User: My target is the bacterial folate-pathway enzyme 2-amino-4-hydroxy-6-hydroxymethyldihydropteridine pyrophosphokinase.

Its sequence: MSTVYIGIGSNLGSREENCERAIRLLIAHGITITKRSSMIETKPWGFTEQSDFINMAIEIETTLAPEELLRLLKKIETEAGRLPSSHWGPRAIDLDILLYDDLVINTPELEIPHPGIEQREFVLRPLSELAPNTMHPVLHKSIRELLDALEGIR

My starting minibinder, 74 residues long: SRPEIVLARLRERLAERRAEYPDVHAEPPWSDFLDLIREALPGVLPSQLPPEEKAELVRGFDEGLREDARRRAQ

Predicted structure:
Amino acid sequence: MSTVYIGIGSNLGSREENCERAIRLLIAHGITITKRSSMIETKPWGFTEQSDFINMAIEIETTLAPEELLRLLKKIETEAGRLPSSHWGPRAIDLDILLYDDLVINTPELEIPHPGIEQREFVLRPLSELAPNTMHPVLHKSIRELLDALEGIR
Amino acid sequence: SRPEIVLARLRERLAERRAEYPDVHAEPPWSDFLDLIREALPGVLPSQLPPEEKAELVRGFDEGLREDARRRAQ
Repeated sequence: MSTVYIGIGSNLGSREENCERAIRLLIAHGITITKRSSMIETKPWGFTEQSDFINMAIEIETTLAPEELLRLLKKIETEAGRLPSSHWGPRAIDLDILLYDDLVINTPELEIPHPGIEQREFVLRPLSELAPNTMHPVLHKSIRELLDALEGIR
Repeated sequence: SRPEIVLARLRERLAERRAEYPDVHAEPPWSDFLDLIREALPGVLPSQLPPEEKAELVRGFDEGLREDARRRAQ
């Protein structure tokens, strides 16, 4: 049994409903959801004029190995309306593995911890609602410390 | 530099995206930018980049998206 943090984002269609649907699909596939953050409207690339994202994070418990979990998340993205034929095309939902226990995985197919956590407020803010004291296993800083550093509050 | 290589590829990819999806204004998700890094820098994983190169890429991605929005408005 492993504790995993997953980022959920949507910037197309009914964004909040898409995030809720992703959660329902995870549950339907046997994933136990133990915590969920609020849904936060974010500007993922600074002050662009593009549509804002809705971002949230969830904590799950699973027996799936990291690669098995990745395959399930990709399947759910497709079920939630991601078009499979197009790289960089529009999509309703994005699911990312943020942390998987204290594992470090660095393969072309899968990187854990997620390789942008410390650079992105839209990841750190919802994650800090769930796991502020959880340590990043490579950077050796808590999620709260990473968020504070990004915002410049310290 | 590695950020310059990635950002040159970004400009090409955004131009292709404008041509293929002229009416889509939603930004690409972060996973697409991670894939771009992997494609532009064969054998280099995004997690392997030093913090200052990551920060330069983030700034460059933001500027690239602003330029893309300007071109779509023309």

Where is the site?

Advisor: It consists mostly of target loops, around W45, W88 and P115, with strand residues such as D94 and E111. The binder meets it with three helices and their connecting loops. All structures here are computed, so every effect on binding is a prediction, not a measurement.

User: What does A26→I do in the binder's first loop?

Advisor: Predicted affinity decreases. Alanine rests against target N11, whereas the isoleucine candidate cannot be placed reliably. Branching near the backbone may suit this loop poorly.

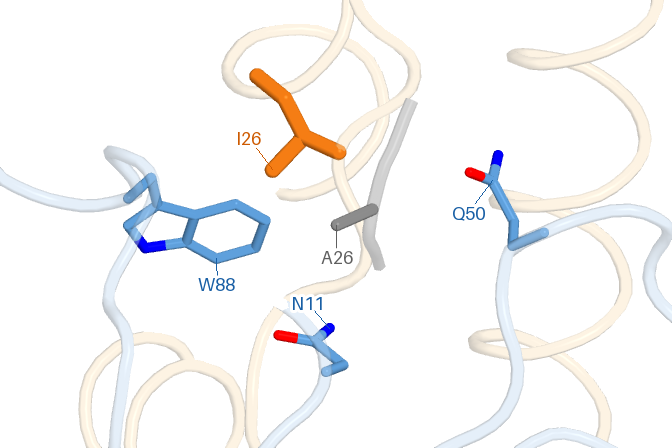
A26→I near target N11, Q50 and W88, with the old side chain gray, the new one orange and target residues blue. Only one of the repeated predictions is pictured each time, with dashes for its possible hydrogen bonds; the description keeps to bonds found in a majority of the models.

User: And S47→L, in the second loop?

Advisor: The predicted effect is strongly negative. Serine hydrogen-bonds to target N106 and E111 and touches P115. Leucine has no hydroxyl to offer these polar partners, which may be why no dependable pose emerges.

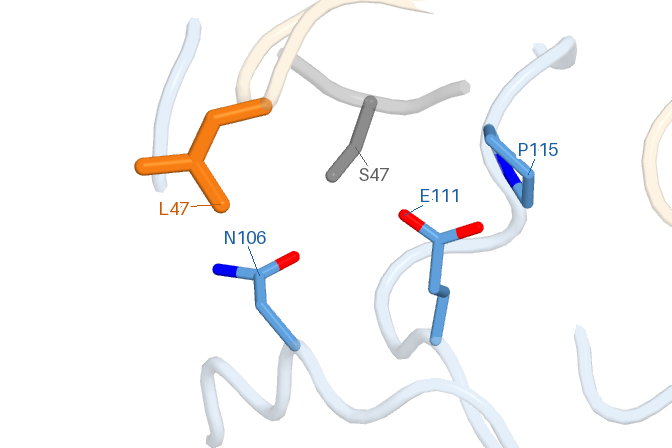
S47→L beside target N106, E111 and P115.

User: What about E27→A, F33→M and A55→F together?

Advisor: That candidate is far inferior by the score. Originally, binder E27 hydrogen-bonds to target N11 and T48, binder F33 lies against target W45 and W88, and binder A55 grazes target Q119. The new arrangement is uncertain, and no single substitution can be blamed.

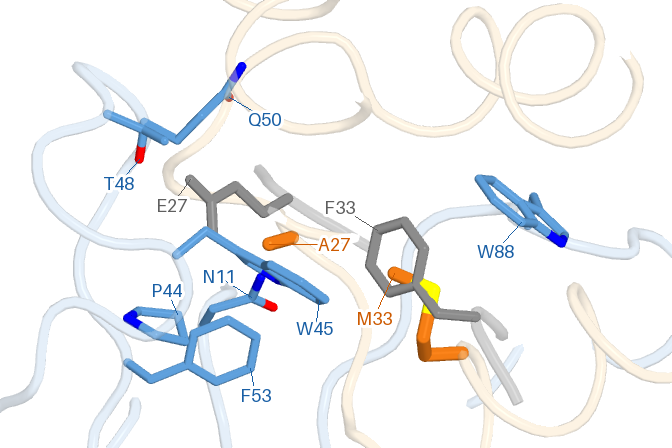
E27→A and F33→M with target N11, W45, T48 and W88.

User: Suppose only A55→V is made, in helix 3?

Advisor: Predicted affinity decreases sharply. Alanine's faint contact with target Q119 does not explain this, and the valine candidate has no reliable placement. Valine's weaker preference for helices might contribute.

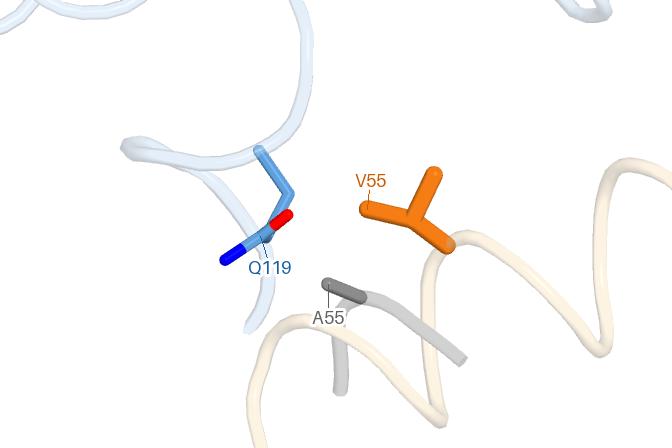
A55→V next to target Q119.

User: How does E20→D fare in helix 1?

Advisor: By the score, it is far inferior. Glutamate only brushes target S86, and aspartate keeps the charge on a shorter side chain, yet the pose becomes uncertain. The contacts offer no explanation.

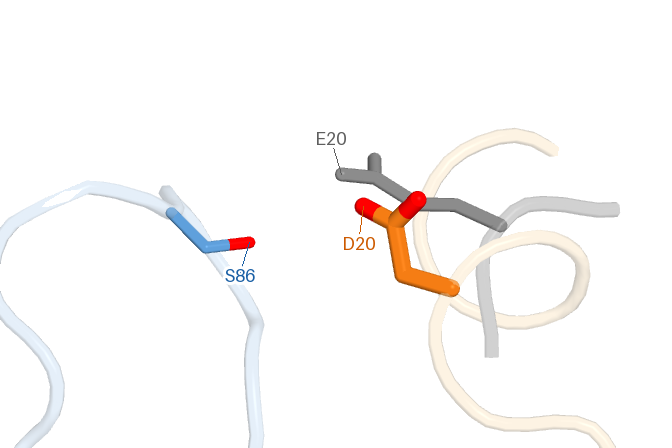
E20→D next to target S86.

User: What happens with E27→Q?

Advisor: Predicted affinity increases, making this the best design so far. Glutamine keeps the backbone hydrogen bond to target N11 but gives up glutamate's contacts with target W45 and T48. Elsewhere, binder E39 gains a hydrogen bond to target H87, while binder S47 loses its backbone bond to target E111. Removing the charge may let the loop settle more favorably.

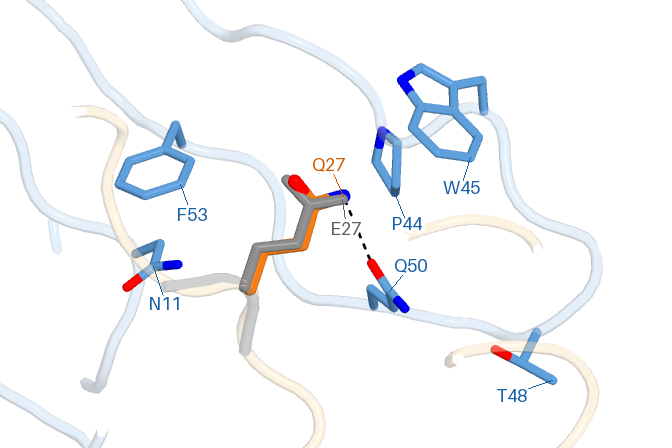
E27→Q among target N11, W45 and T48.

User: Building on that, what does L45→N do?

Advisor: Its predicted effect is strongly negative. In the second loop, leucine lies across target N106, T107 and E111. Asparagine yields no trustworthy pose, plausibly because a small polar amide cannot replace that hydrophobic packing.

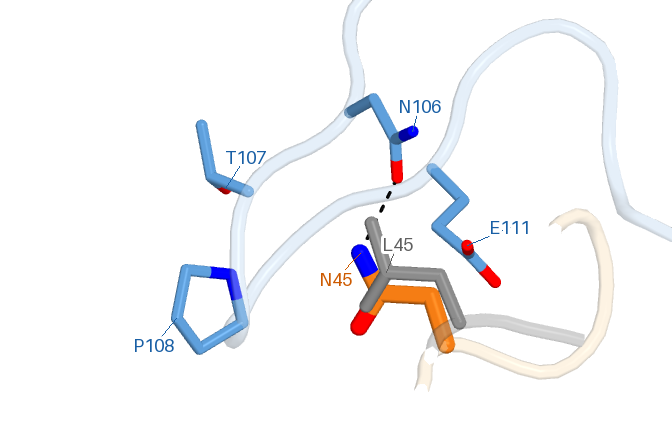
L45→N beside target N106, T107, P108 and E111.

User: And D32→K, in helix 2?

Advisor: Predicted affinity decreases greatly. Aspartate sits against target W88 and forms a salt bridge with target R91. Lysine would bring a positive charge toward that arginine, so repulsion is a reasonable inference, although its placement is unresolved.

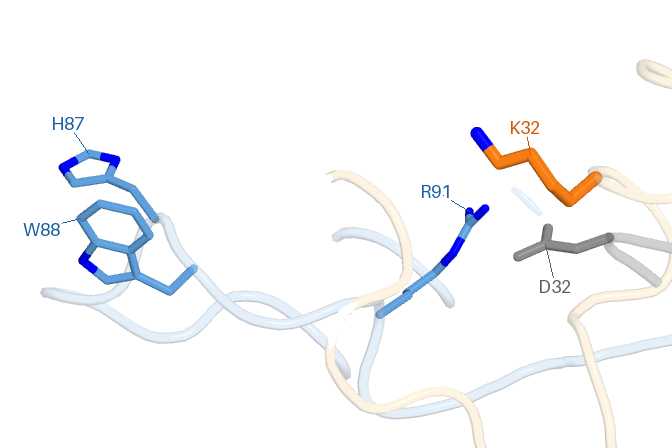
D32→K with target H87, W88 and R91.

User: How about Y21→V, K54→E and V58→P?

Advisor: Together they are far inferior by the score. Binder Y21 hydrogen-bonds to target S86 and covers G89 and P90, while binder K54 pairs with target E118 and binder V58 touches target Q119. The candidate has no convincing pose. The lost ring, the reversed charge or a proline within helix 3 could each be responsible.

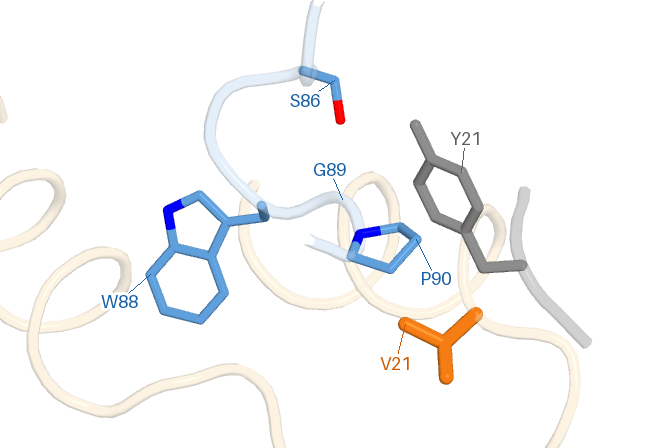
Y21→V near target S86, W88, G89 and P90.

User: What does A69→Q do, late in helix 3?

Advisor: The predicted effect is negative. Alanine fits against target T48, whereas glutamine only skims target W45. Binder Q27 and S47 gain packing, but binder E39 loses its bond to target H87. A small side chain may fit here more easily.

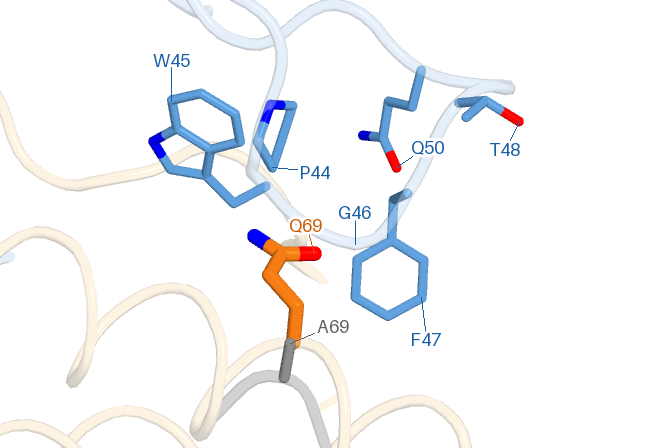
A69→Q by the target loop containing W45 and T48.

User: And L45→P?

Advisor: There is a large decrease in predicted affinity. Proline touches target T107 and P108 but lacks leucine's reach to N106 and E111. Despite some gains elsewhere, binder P46 leaves target P115, and binder Y21 and E39 lose hydrogen bonds. The rigid ring may reshape the loop.

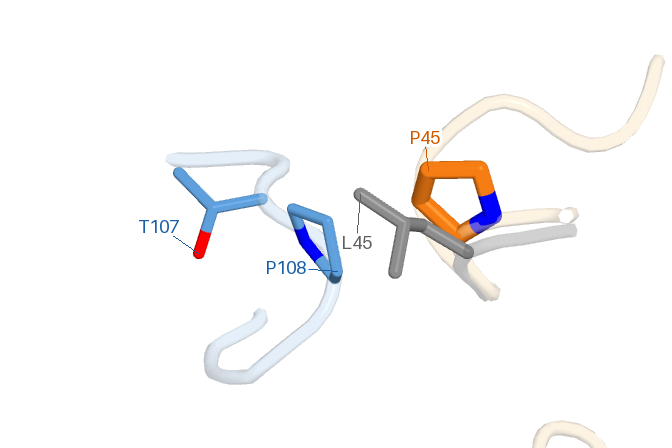
L45→P beside target T107 and P108.

User: What comes of Q27→H, W30→Y and S47→H?

Advisor: Their predicted effect is strongly negative. Beforehand, binder Q27 bonds through its backbone to target N11, binder W30 lies against target R120 and F122, and binder S47 bonds to target N106 and E111. No reliable pose remains. Losing the serine again is suggestive, but its effect is not isolated.

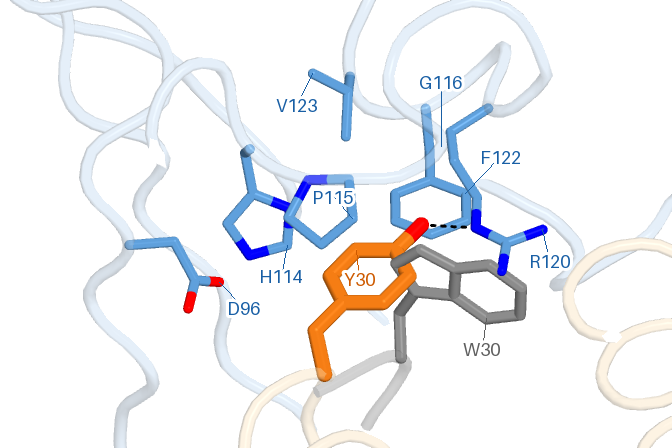
W30→Y among target H114, P115, R120 and F122.

User: What about L10→F, R38→Y and E39→N?

Advisor: This candidate is far inferior by the score. The substitutions alter leucine's packing against target W88, arginine's salt bridge to target E111 and glutamate's hydrogen bond to target H87. Tyrosine cannot supply the charge pair, but with three changes and an uncertain pose, the cause stays open.

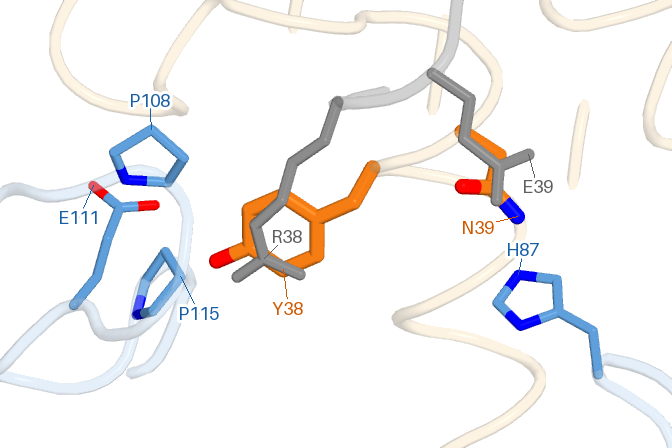
R38→Y and E39→N with target H87, P108, E111 and P115.

User: How does L45→G compare?

Advisor: Predicted affinity decreases steeply. Of leucine's contacts with target N106, T107 and E111, glycine retains only a trace at E111. Binder W30 and F33 gain packing against target W45, but helix 3 loses contacts with target E118, Q119 and R120. A substantial nonpolar side chain at binder position 45 seems to help position the whole binder.

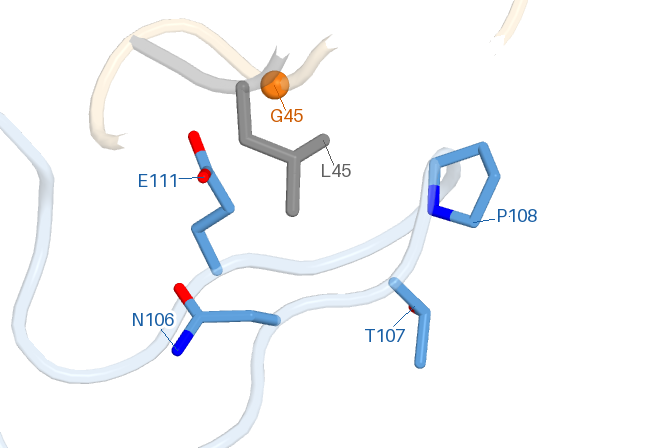
L45→G beside target N106, T107, P108 and E111.

User: And A73→L, near the binder's C-terminus?

Advisor: The predicted effect is positive, and this becomes the best design so far. Neither residue touches the target consistently, so direct contact does not explain it. Binder Y21 gains a hydrogen bond to target S85, and binder L34 meets target H114, suggesting an indirect effect.

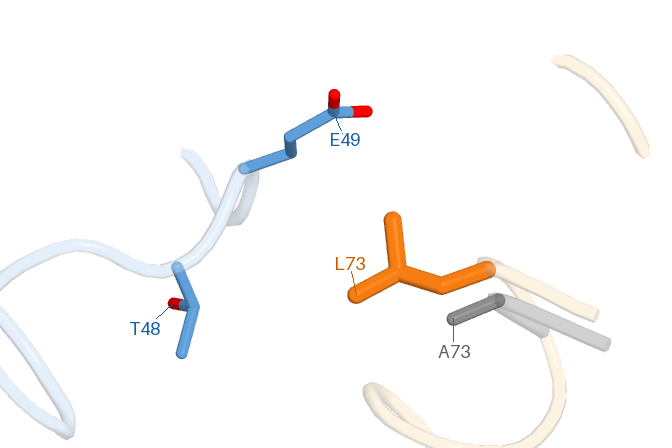
A73→L with target T48 and E49.

User: What do P29→S, L45→I and P46→V do?

Advisor: The combination is superior by the score, so all three carry forward. Where binder P29 lies against target F53, R91 and D94, serine keeps F53 and hydrogen-bonds to D94. Isoleucine preserves leucine's contacts, while valine keeps target P115 and adds a backbone hydrogen bond to target E111. Replacing proline frees a backbone NH, which may permit that bond.

Binder W30 and S31 also gain hydrogen bonds, to target P115 and D96 respectively. However, the contacts gained with A73→L disappear, and binder D32 approaches the like-charged target D94. No substitution earns the credit alone.

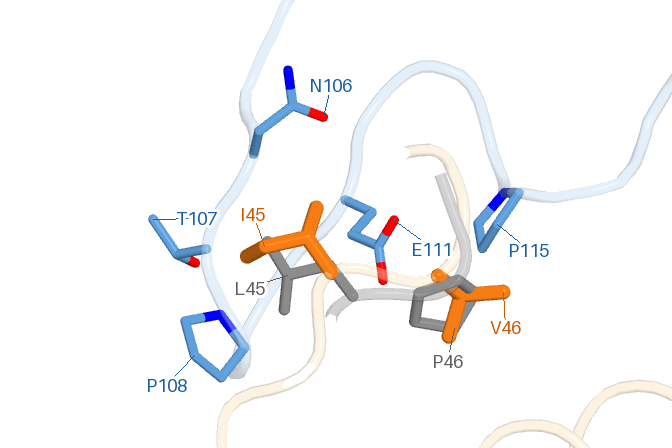
L45→I and P46→V with target N106, T107, P108, E111 and P115.

User: What about H25→P, A26→K and K54→M?

Advisor: Predicted affinity increases, and these join the best design so far. Lysine retains alanine's packing against target N11 and L12, hydrogen-bonds to N11 and reaches P90 and R91. Its long, unbranched chain may fit where isoleucine does not. Proline drops histidine's faint contacts with target Q50 and S51, and methionine gives up the salt bridge to target E118. Helix 1 gains contacts with target S85, H87 and W88. The individual contributions cannot be separated.

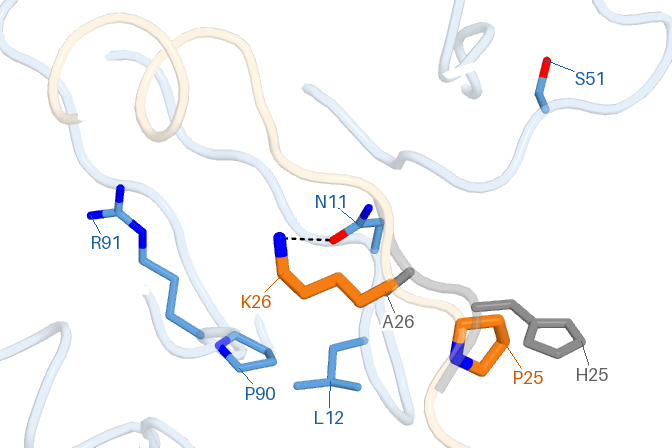
A26→K and H25→P near target N11, L12, S51, P90 and R91.

User: Which design is best overall?

Advisor: That last candidate, which is far superior to the start by the score and has a confidently predicted interface. It carries H25→P, A26→K, E27→Q, P29→S, L45→I, P46→V, K54→M and A73→L.

Its sequence: SRPEIVLARLRERLAERRAEYPDVPKQPSWSDFLDLIREALPGVIVSQLPPEEMAELVRGFDEGLREDARRRLQ

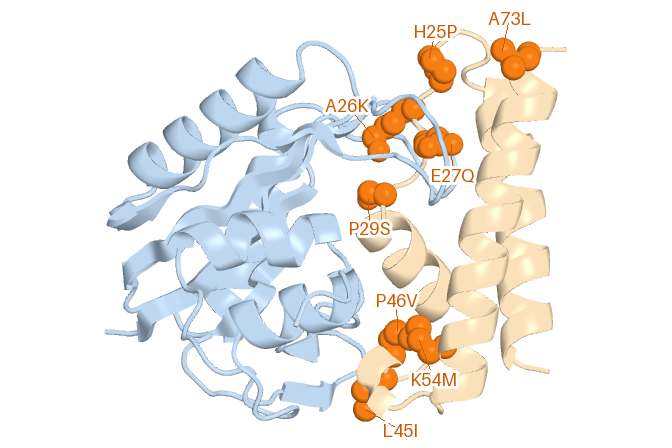
The final complex, with the target pale blue, the binder pale orange and side chains that differ from the start as orange spheres.

User: What does this target want from a binder?

Advisor: The predictions favor a bulky aliphatic residue at binder position 45 and serine at 47, both facing target N106 and E111. They favor an acidic binder residue 32 opposite target R91, and glutamine over glutamate at binder position 27. The modeled interface also surrounds target W88 with binder L10, R13, L14, R17 and L36, and pairs binder R38 with target E111. Binder W30 covers target H114, R120 and F122, though none of these supporting residues is varied alone.

In the binder, lysine at 26, serine at 29 and valine at 46 are favored within combinations, while leucine at 73 appears to help indirectly. The predictions argue against asparagine, proline or glycine at 45, bulk at 47, charge reversal at 32 and isoleucine at 26. Even lightly contacting positions need care, since aspartate at 20, valine at 55 and glutamine at 69 all lower predicted affinity.